The binder covers a broad surface of a NUDIX domain-containing protein from Bacillaceae: an exposed strand edge, an adjoining patch of aromatic and aliphatic side chains, and the loops at both ends of the chain. Every complex described here is a model, and every binding outcome is a prediction drawn from such models, not a measurement.

Target sequence: MKLTKNNGREFLNFISISEEEIVDYLPLAGSFAVIKCEGKYLMCYNIWRKQWELPAGRREGDETPKECAIRELFEETGQIVSDLDFKGLLKFQKTISGEVGYNPVYFTEMVRLQPHT

Starting binder: VSASFAAALAAFQAALREADEAVEEDGNPDRRPLLLFDLDSGTVSLVDREDPASVREISASVSDDDDDDDDDDRDVFFVEDQVLLLLALEEQQQ

Structure prediction before any mutation:
Amino acid sequence: MKLTKNNGREFLNFISISEEEIVDYLPLAGSFAVIKCEGKYLMCYNIWRKQWELPAGRREGDETPKECAIRELFEETGQIVSDLDFKGLLKFQKTISGEVGYNPVYFTEMVRLQPHT
Amino acid sequence: VSASFAAALAAFQAALREADEAVEEDGNPDRRPLLLFDLDSGTVSLVDREDPASVREISASVSDDDDDDDDDDRDVFFVEDQVLLLLALEEQQQ
């Protein structure tokens, strides 16, 4: 059994909503860009956290949650897509403060991964 | 199932070492490999960014997970919770 006393996040639930309903959920955290290729999920290595992670990150500037997912996918994996499918929200709770938050989750399938960059 | 999940965690740990070695050798964090995770079998494969068709499955032989020395900048999900997200997405699509 692992005590979750560090400032991590605990997955509570996945909420299936329409993309226009995102505005009803606060606070919004970063967007996930989940890629499935030939039945497998793409992950990238975070050298600071020493952990494999789904592509994700915080919004920058005035970008939408979808634009954030597309940008983070490229920055972390070099994969370029023009669109992603919104699937819902990851609802989480911060383990120490108890605060609840929501990550928009985007998804697409690729036939093959794109080389470099 | 629980055994497939434990295999996945061990495989992720084995893949960490290879990713760290690639970054250390090249000195460029953008050269680290990518990973393809098979949720059904719990296996992982490393992918070369320059040749993504070149895929190498990682054998999970490490059973000791005593890495509490991670630098925990903690406003993030552990990999276990990210796998839970994938399970939820699979359930939604069924």

At the start, the binder's first strand pairs with target Tyr41 and Met43, and its first helix lies against target Trp52. Its third helix covers the patch around target Phe11, Phe14, Phe32, Leu90 and Val105. Each variant is built on the working design, the best so far, and compared with it.

## Variant 1: strand 1 and helix 3

L35Y+L89V comes out behind in the prediction. Binder Tyr35 keeps the backbone pairing with target Met43 but no longer packs against that residue. In helix 3, Leu89 reaches target Phe14, Val34, Lys87 and Val105, whereas the shorter valine meets only Phe107. Either loss of packing could be responsible.

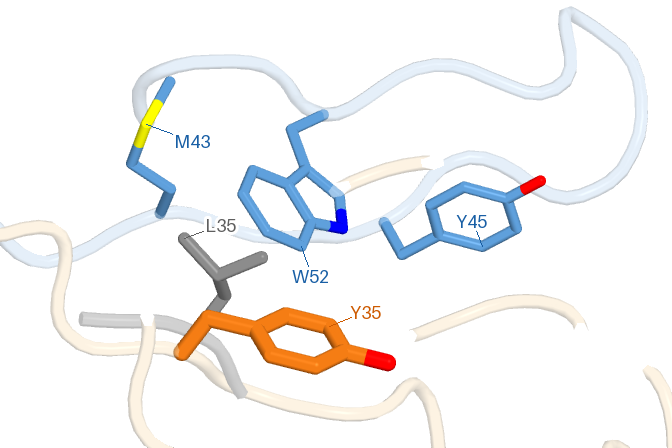
L35Y beside target Met43, Tyr45 and Trp52, with the old side chain gray, the new one orange and target residues blue. Each close-up shows one of several predicted models, with close polar atoms joined by dashes; some don't hold up in repeat predictions, and the text doesn't count them.

## Variant 2: positions 34, 36 and 85

L34H+L36V+L85M is a far poorer predicted binder. Binder His34 hydrogen-bonds to the backbone of target Thr77 but leaves Cys44, and Val36 falls short of target Leu113. Binder Met85 trades target Phe14 and Val105 for Leu54. All three leucines give up nonpolar contacts, so the cost may be shared.

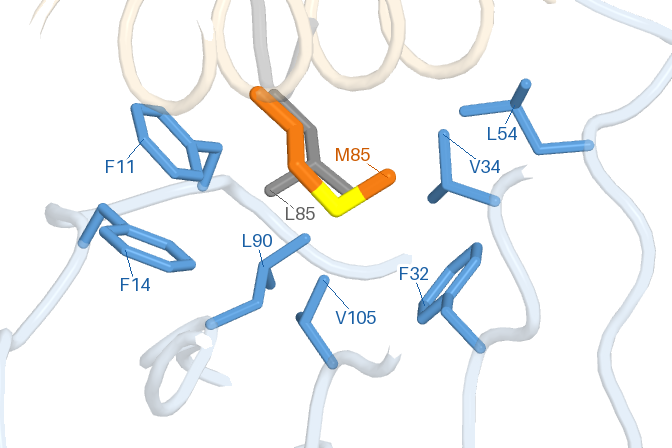
L85M among target Phe11, Phe14, Phe32, Val34, Leu54, Leu90 and Val105.

## Variant 3: positions 32, 78 and 85

R32E+F78I+L85Y ranks lower. Binder Glu32 loses the arginine's hydrogen bond to the backbone of target Tyr45, while Ile78 settles against target Lys5, Asn6 and Gln51. Binder Tyr85 reaches target Phe11 but, like methionine, lets go of Phe14 and Val105. The whole binder shifts, perhaps because the larger ring fits poorly.

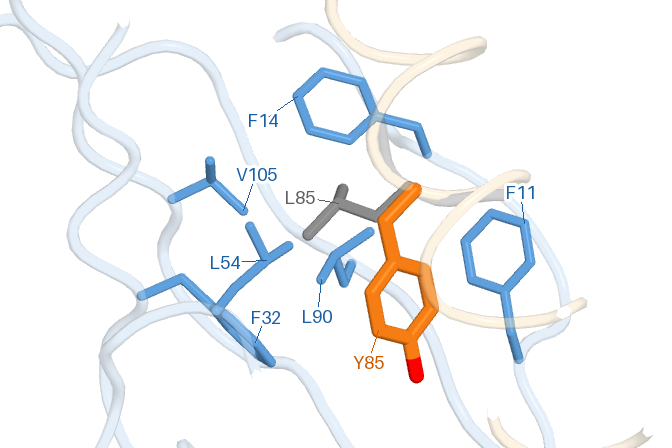
L85Y with target Phe11, Phe14, Phe32, Leu54, Leu90 and Val105.

## Variant 4: positions 52 and 77

P52M+F77S leaves the prediction about level. Binder Met52 keeps the proline's contacts with target Leu113 and Pro115 and adds Gln114. Binder Phe77 lies against target Arg9, Phe32, Leu90, Phe92 and Asn103, while serine touches only Lys5. The ring appears less important than its contacts suggest, and the working design stays unchanged.

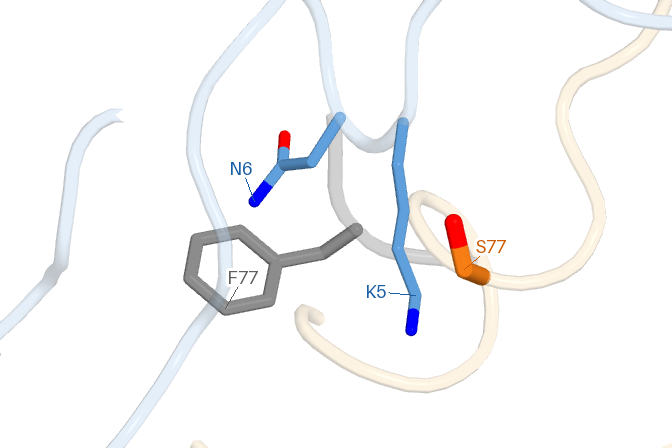
F77S near target Lys5 and Asn6, with the old binder laid onto the new pose.

## Variant 5: positions 37, 84 and 93

F37Y+L84R+Q93M is a predicted gain. Binder Tyr37 keeps the backbone pairing with target Tyr41 but stops packing against Met43, and Arg84 rests on target Phe11 as the leucine does. Binder Met93 lies against target Lys87 and Phe107, which glutamine only grazes. This added nonpolar contact is a plausible cause, though no edit is isolated. In helix 1, Asp20 switches its hydrogen bond from target Tyr45 to Trp52. All three edits enter the working design.

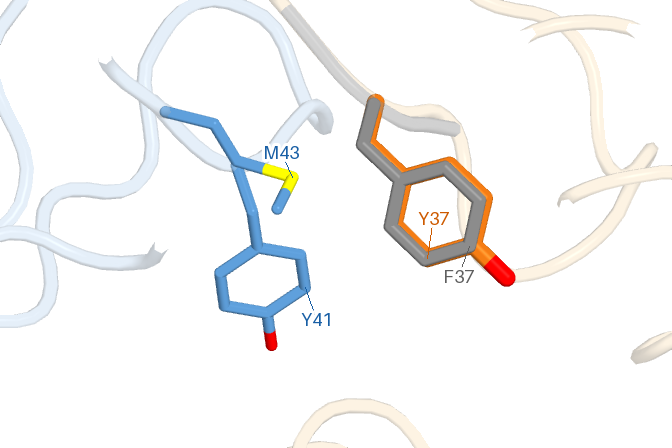
F37Y next to target Tyr41 and Met43.

## Variant 6: positions 34 and 78

L34I+F78Y brings a predicted loss. Binder Ile34 touches the same target residues as leucine: Leu42, Cys44 and Thr77. Binder Tyr78 keeps target Gln51 and Glu53 and adds Asn7. Elsewhere, binder Asp30 leaves target His116, but the contacts offer no clear explanation.

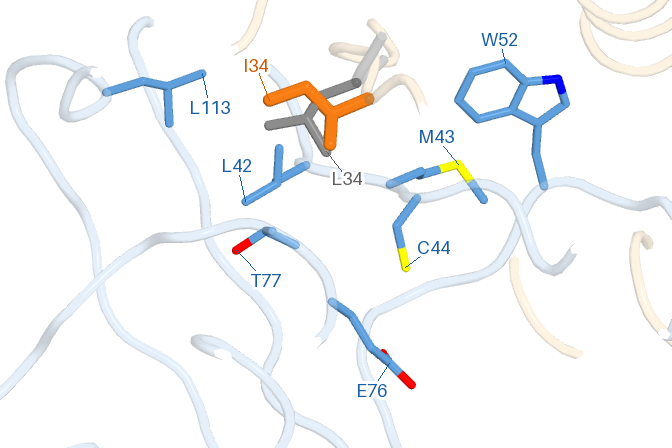
L34I with target Leu42, Met43, Cys44, Trp52, Glu76, Thr77 and Leu113.

## Variant 7: positions 23, 30 and 90

V23M+D30Q+E90I falls far behind in the prediction. Binder Met23 keeps the valine's contacts with target Tyr45 and Trp52, but Gln30 loses target His116. Binder Ile90 gives up the glutamate's salt bridge to target Lys36 and hydrogen bond to Tyr41, turning to Phe107. The binder shifts and other helix 3 contacts break, so the salt bridge alone cannot be blamed.

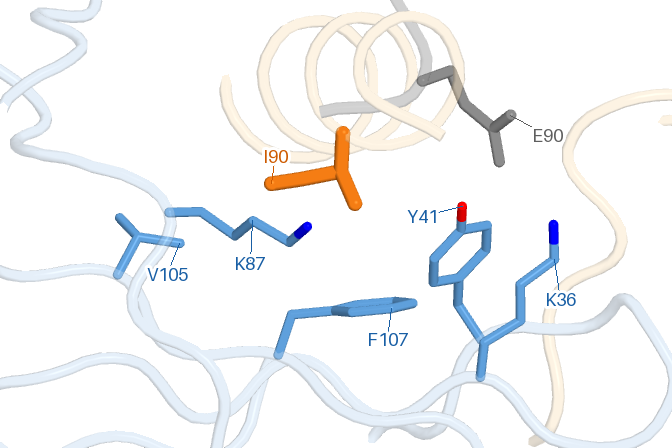
E90I with target Lys36, Tyr41, Lys87, Val105 and Phe107.

## Variant 8: adjacent strand positions

L35P+L36R ranks much lower. Binder Pro35 retains backbone hydrogen bonding to target Met43 and packing on Met43 and Trp52, but proline lacks an amide hydrogen and generally suits a paired strand poorly. Binder Arg36 gains a salt bridge to target Glu38 while losing Leu113. The new charge pair evidently fails to offset the other changes.

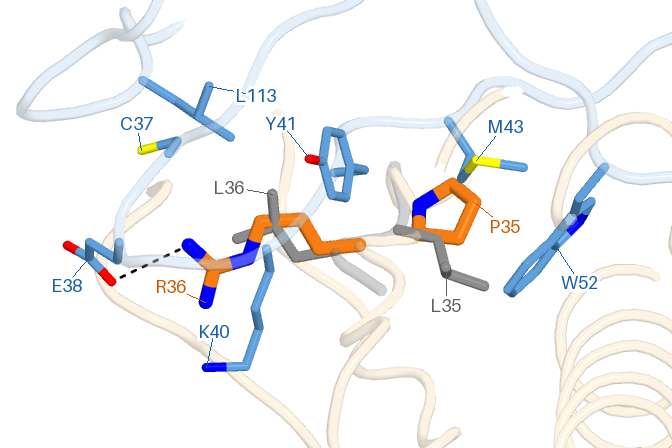
L35P+L36R with target Cys37, Glu38, Lys40, Tyr41, Met43, Trp52 and Leu113.

## Variant 9: positions 50 and 77

E50V+F77Q comes out ahead in the prediction. Binder position 50 only brushes target Pro115 and His116 with either side chain. In the working design, Phe77 now merely grazes target Lys2, whereas Gln77 lies against Asn6. Binder Phe78 and Asp81 also engage that asparagine, and Asp30 gains a hydrogen bond to target His116. A polar side chain may suit this polar loop better, although the valine could contribute too. Both edits are carried forward.

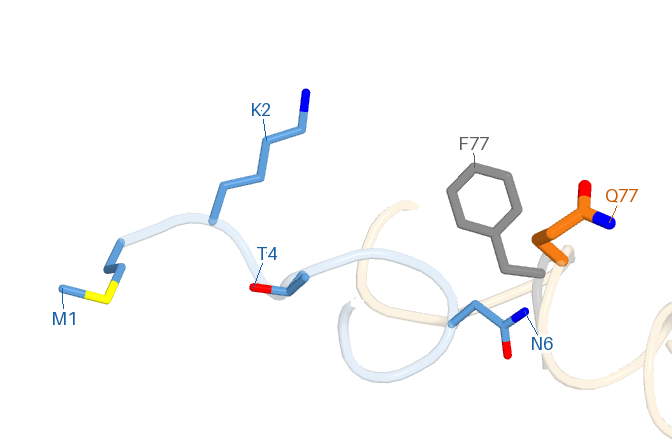
F77Q near target Met1, Lys2, Thr4 and Asn6.

## Variant 10: helix 1 and strand 1

D20A+L34V makes no real difference to predicted binding. Binder Ala20 exchanges the hydrogen bond to target Trp52 for packing on Tyr45, and the backbone of binder Leu16 bonds to Trp52 instead. Binder Val34 keeps target Leu42 and Thr77 but misses Cys44. Both smaller side chains seem tolerated, though neither is adopted.

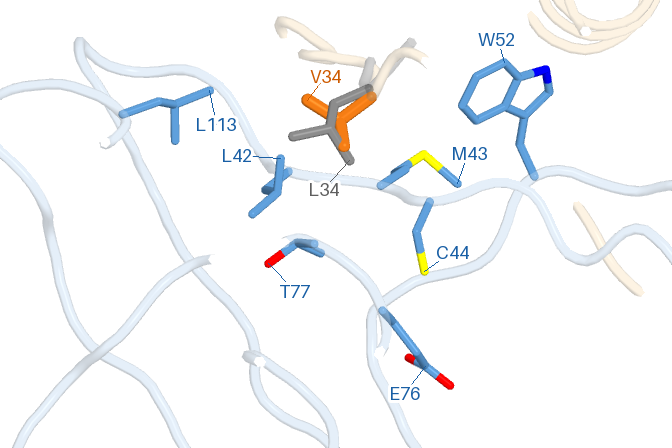
L34V with target Leu42, Met43, Cys44, Trp52, Glu76, Thr77 and Leu113.

## Variant 11: positions 20, 49 and 78

D20A+R49K+F78T is a large predicted loss, with a shifted pose. Binder Ala20 behaves as in variant 10, which points to the other edits. Binder Lys49 keeps the backbone pairing with target His116 but loses the arginine's hydrogen bond to the Glu76 backbone. Binder Thr78 touches target Asn6 and Asn7, no longer reaching Gln51 and Glu53 as the ring does.

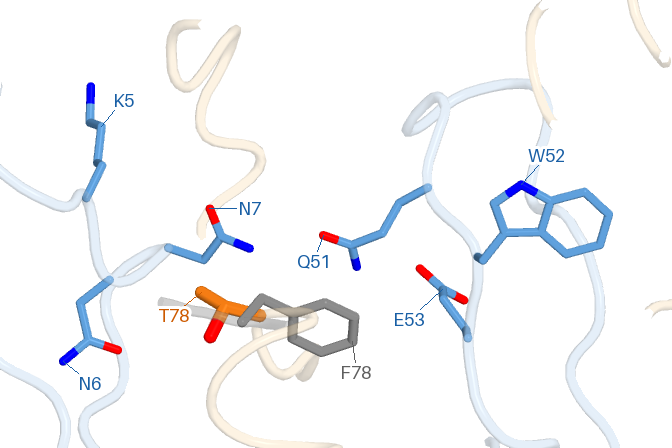
F78T with target Lys5, Asn6, Asn7, Gln51, Trp52 and Glu53.

## Variant 12: two loop positions

L39V+P52D gives a much poorer predicted binder. Binder Val39 still rests on target Tyr41, but Asp52 loses the proline's hold on target Leu113 and Pro115. Binder Asp30 and Arg32 also leave target His116 and Ile47. Since methionine is tolerated at position 52, the likely problem is a charge facing a nonpolar surface.

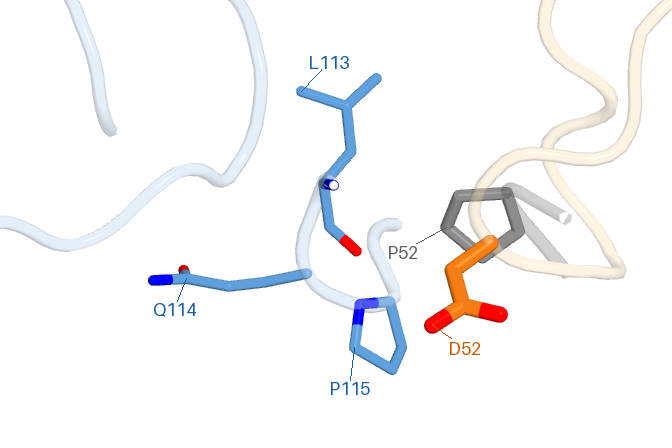
P52D opposite target Leu113, Gln114 and Pro115.

## Variant 13: positions 35, 85 and 93

L35V+L85M+M93I ranks far lower. Binder Val35 and Ile93 keep their predecessors' target partners, although helix 1 rearranges around target Trp52. Binder Met85 again trades target Phe14 and Val105 for Leu54. That repeated loss makes it the leading suspect and suggests that leucine's branched shape fits this patch.

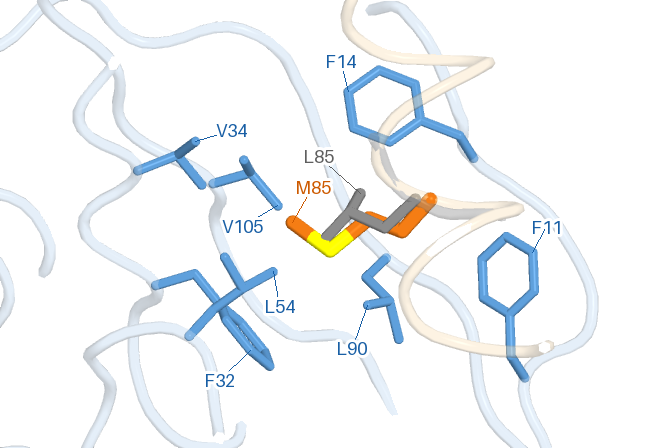
L85M amid target Phe11, Phe14, Phe32, Val34, Leu54, Leu90 and Val105.

## Variant 14: positions 16, 75 and 88

With L16V+D75M+A88S, the design comes out behind in the prediction. Binder Val16 stays on target Trp52. Binder Met75 loses the aspartate's contacts with target Lys5 and Asn6, including a hydrogen bond to the Asn6 backbone, and Gln77 leaves that loop too. Binder Ser88 loses the alanine's contact with target Phe14, perhaps because a hydroxyl suits the ring less well.

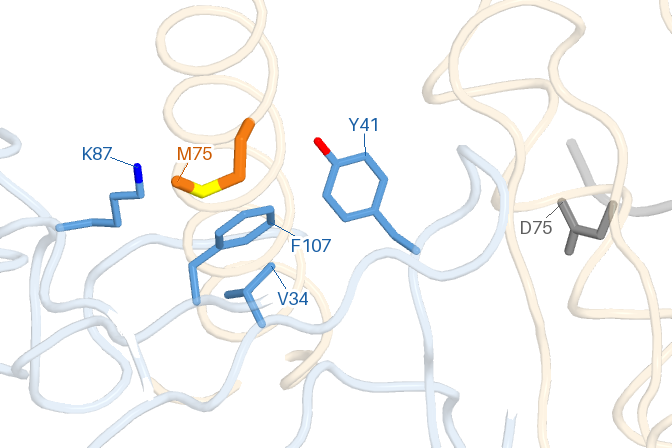
D75M with target Val34, Tyr41, Lys87 and Phe107, the old binder laid onto the new pose.

## Variant 15: positions 20, 25 and 89

D20H+E25I+L89D produces a steep predicted loss. Binder His20 hydrogen-bonds to target Tyr45 in place of Trp52, and Ile25 packs on both, where glutamate makes little contact. Binder Asp89 abandons the leucine's site among target Phe14, Val34, Lys87 and Val105, and the pose changes. Burying a carboxylate there would be costly, which probably drives the move.

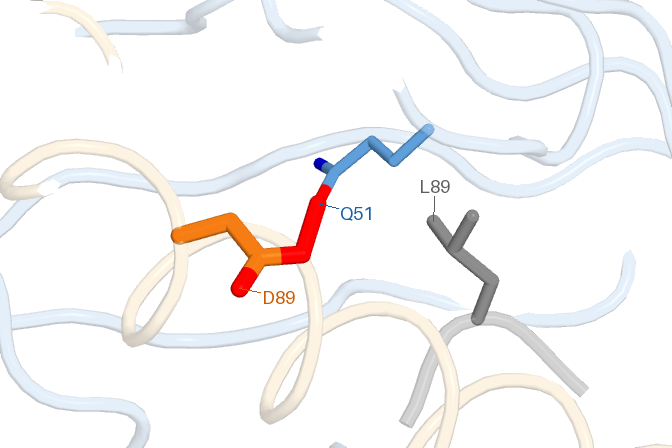
L89D near target Gln51, with the old binder laid onto the new pose.

## Variant 16: positions 34 and 75

L34V+D75E is a poorer predicted binder. Binder Val34 misses target Cys44, as it does without apparent cost in variant 10. Binder Glu75 only skims target Lys5 and loses Asn6, as does Gln77. With charge preserved, the result suggests that aspartate's shorter length matters at this loop.

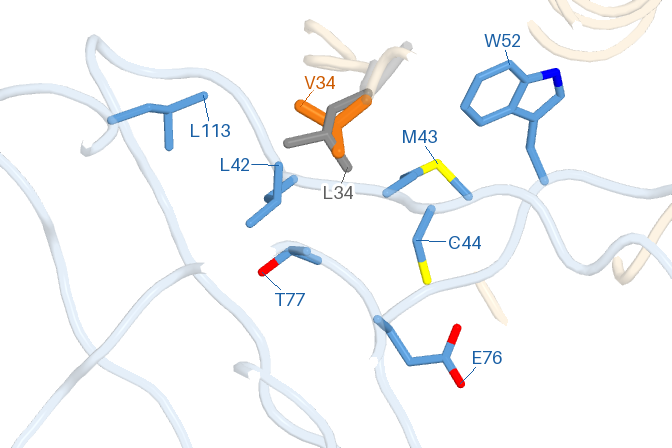
L34V beside target Leu42, Met43, Cys44, Trp52, Glu76, Thr77 and Leu113.

## Variant 17: positions 30, 78 and 81

D30R+F78T+D81M ranks lower. Binder Arg30 touches target His116 without the aspartate's hydrogen bond, and Thr78 withdraws from target Asn6 and Glu53, scarcely reaching Gln51. Binder Met81 spreads over target Arg9, Glu10, Phe11 and Leu90 but forfeits hydrogen bonds to Asn6 and the Phe11 backbone. The wider packing apparently cannot make up for these losses.

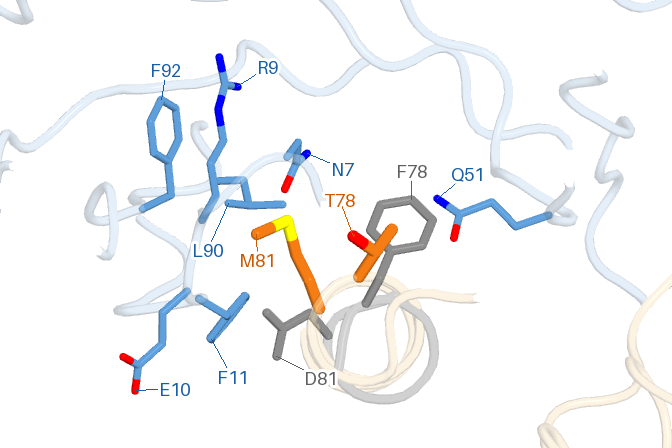
F78T+D81M with target Asn7, Arg9, Glu10, Phe11, Gln51, Leu90 and Phe92.

## Variant 18: two helix 3 positions

F78Y+E90A ranks about the same and is not adopted. Binder Tyr78 preserves the ring's packing on target Asn6, Gln51 and Glu53, and its backbone gains a hydrogen bond to Asn6. Binder Ala90 drops the bonds to target Lys36 and Tyr41. Unless the edits cancel out, those bonds add little, and the loss in variant 6 may owe more to L34I.

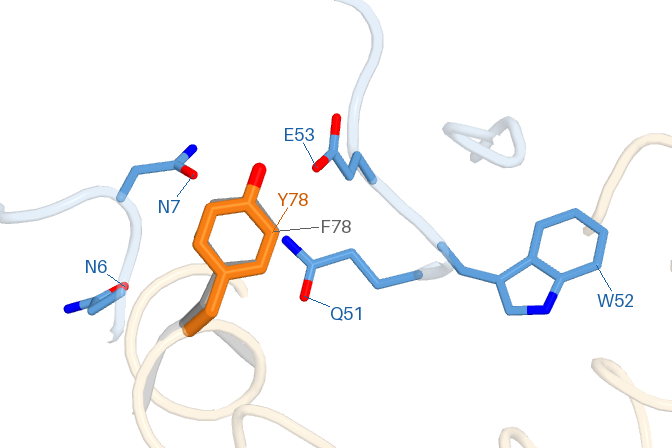
F78Y with target Asn6, Asn7, Gln51, Trp52 and Glu53.

## The final design

The overall best is variant 9, which carries F37Y+E50V+F77Q+L84R+Q93M relative to the start. It is a far better predicted binder than the starting design, and its interface is modelled with confidence.

Final binder: VSASFAAALAAFQAALREADEAVEEDGNPDRRPLLLYDLDSGTVSLVDRVDPASVREISASVSDDDDDDDDDDRDVQFVEDQVRLLLALEEQMQ

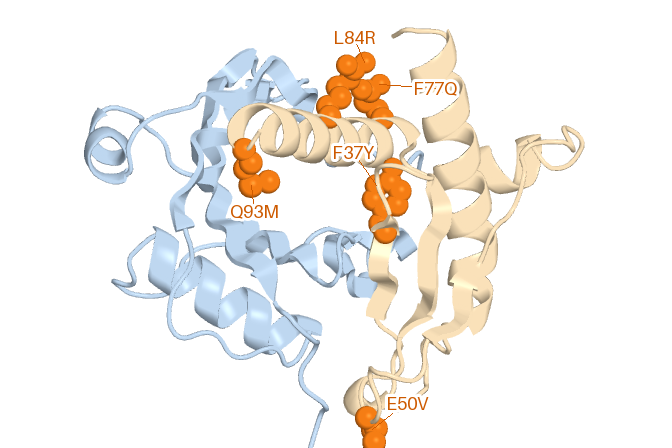
The whole final complex, with the target pale blue, the binder pale orange and side chains that differ from the start as orange spheres.

## What the predictions favor

Since edits always come in groups, these preferences are inferences. The predictions favor a binder strand paired with target Tyr41 and Met43, with leucines at binder positions 35 and 36 covering target Met43, Trp52 and Leu113. In helix 3 they favor Leu85 and Leu89 against target Phe14 and Val105, with Met93 extending the packing to Lys87 and Phe107.

Along the target's N-terminal loop, they favor binder Asp75, Gln77 and Asp81 around target Asn6, and an aromatic ring at binder position 78 reaching target Gln51 and Glu53. At the other end, they favor binder Arg49 bonding to the target Glu76 backbone and a nonpolar residue at position 52 against target Leu113 and Pro115.

Binder positions 20 and 90 appear to tolerate alanine, and position 34 valine. The changes to avoid are acidic residues at binder positions 52 and 89, proline in the paired strand, methionine or tyrosine at 85, threonine at 78 and longer side chains at 75.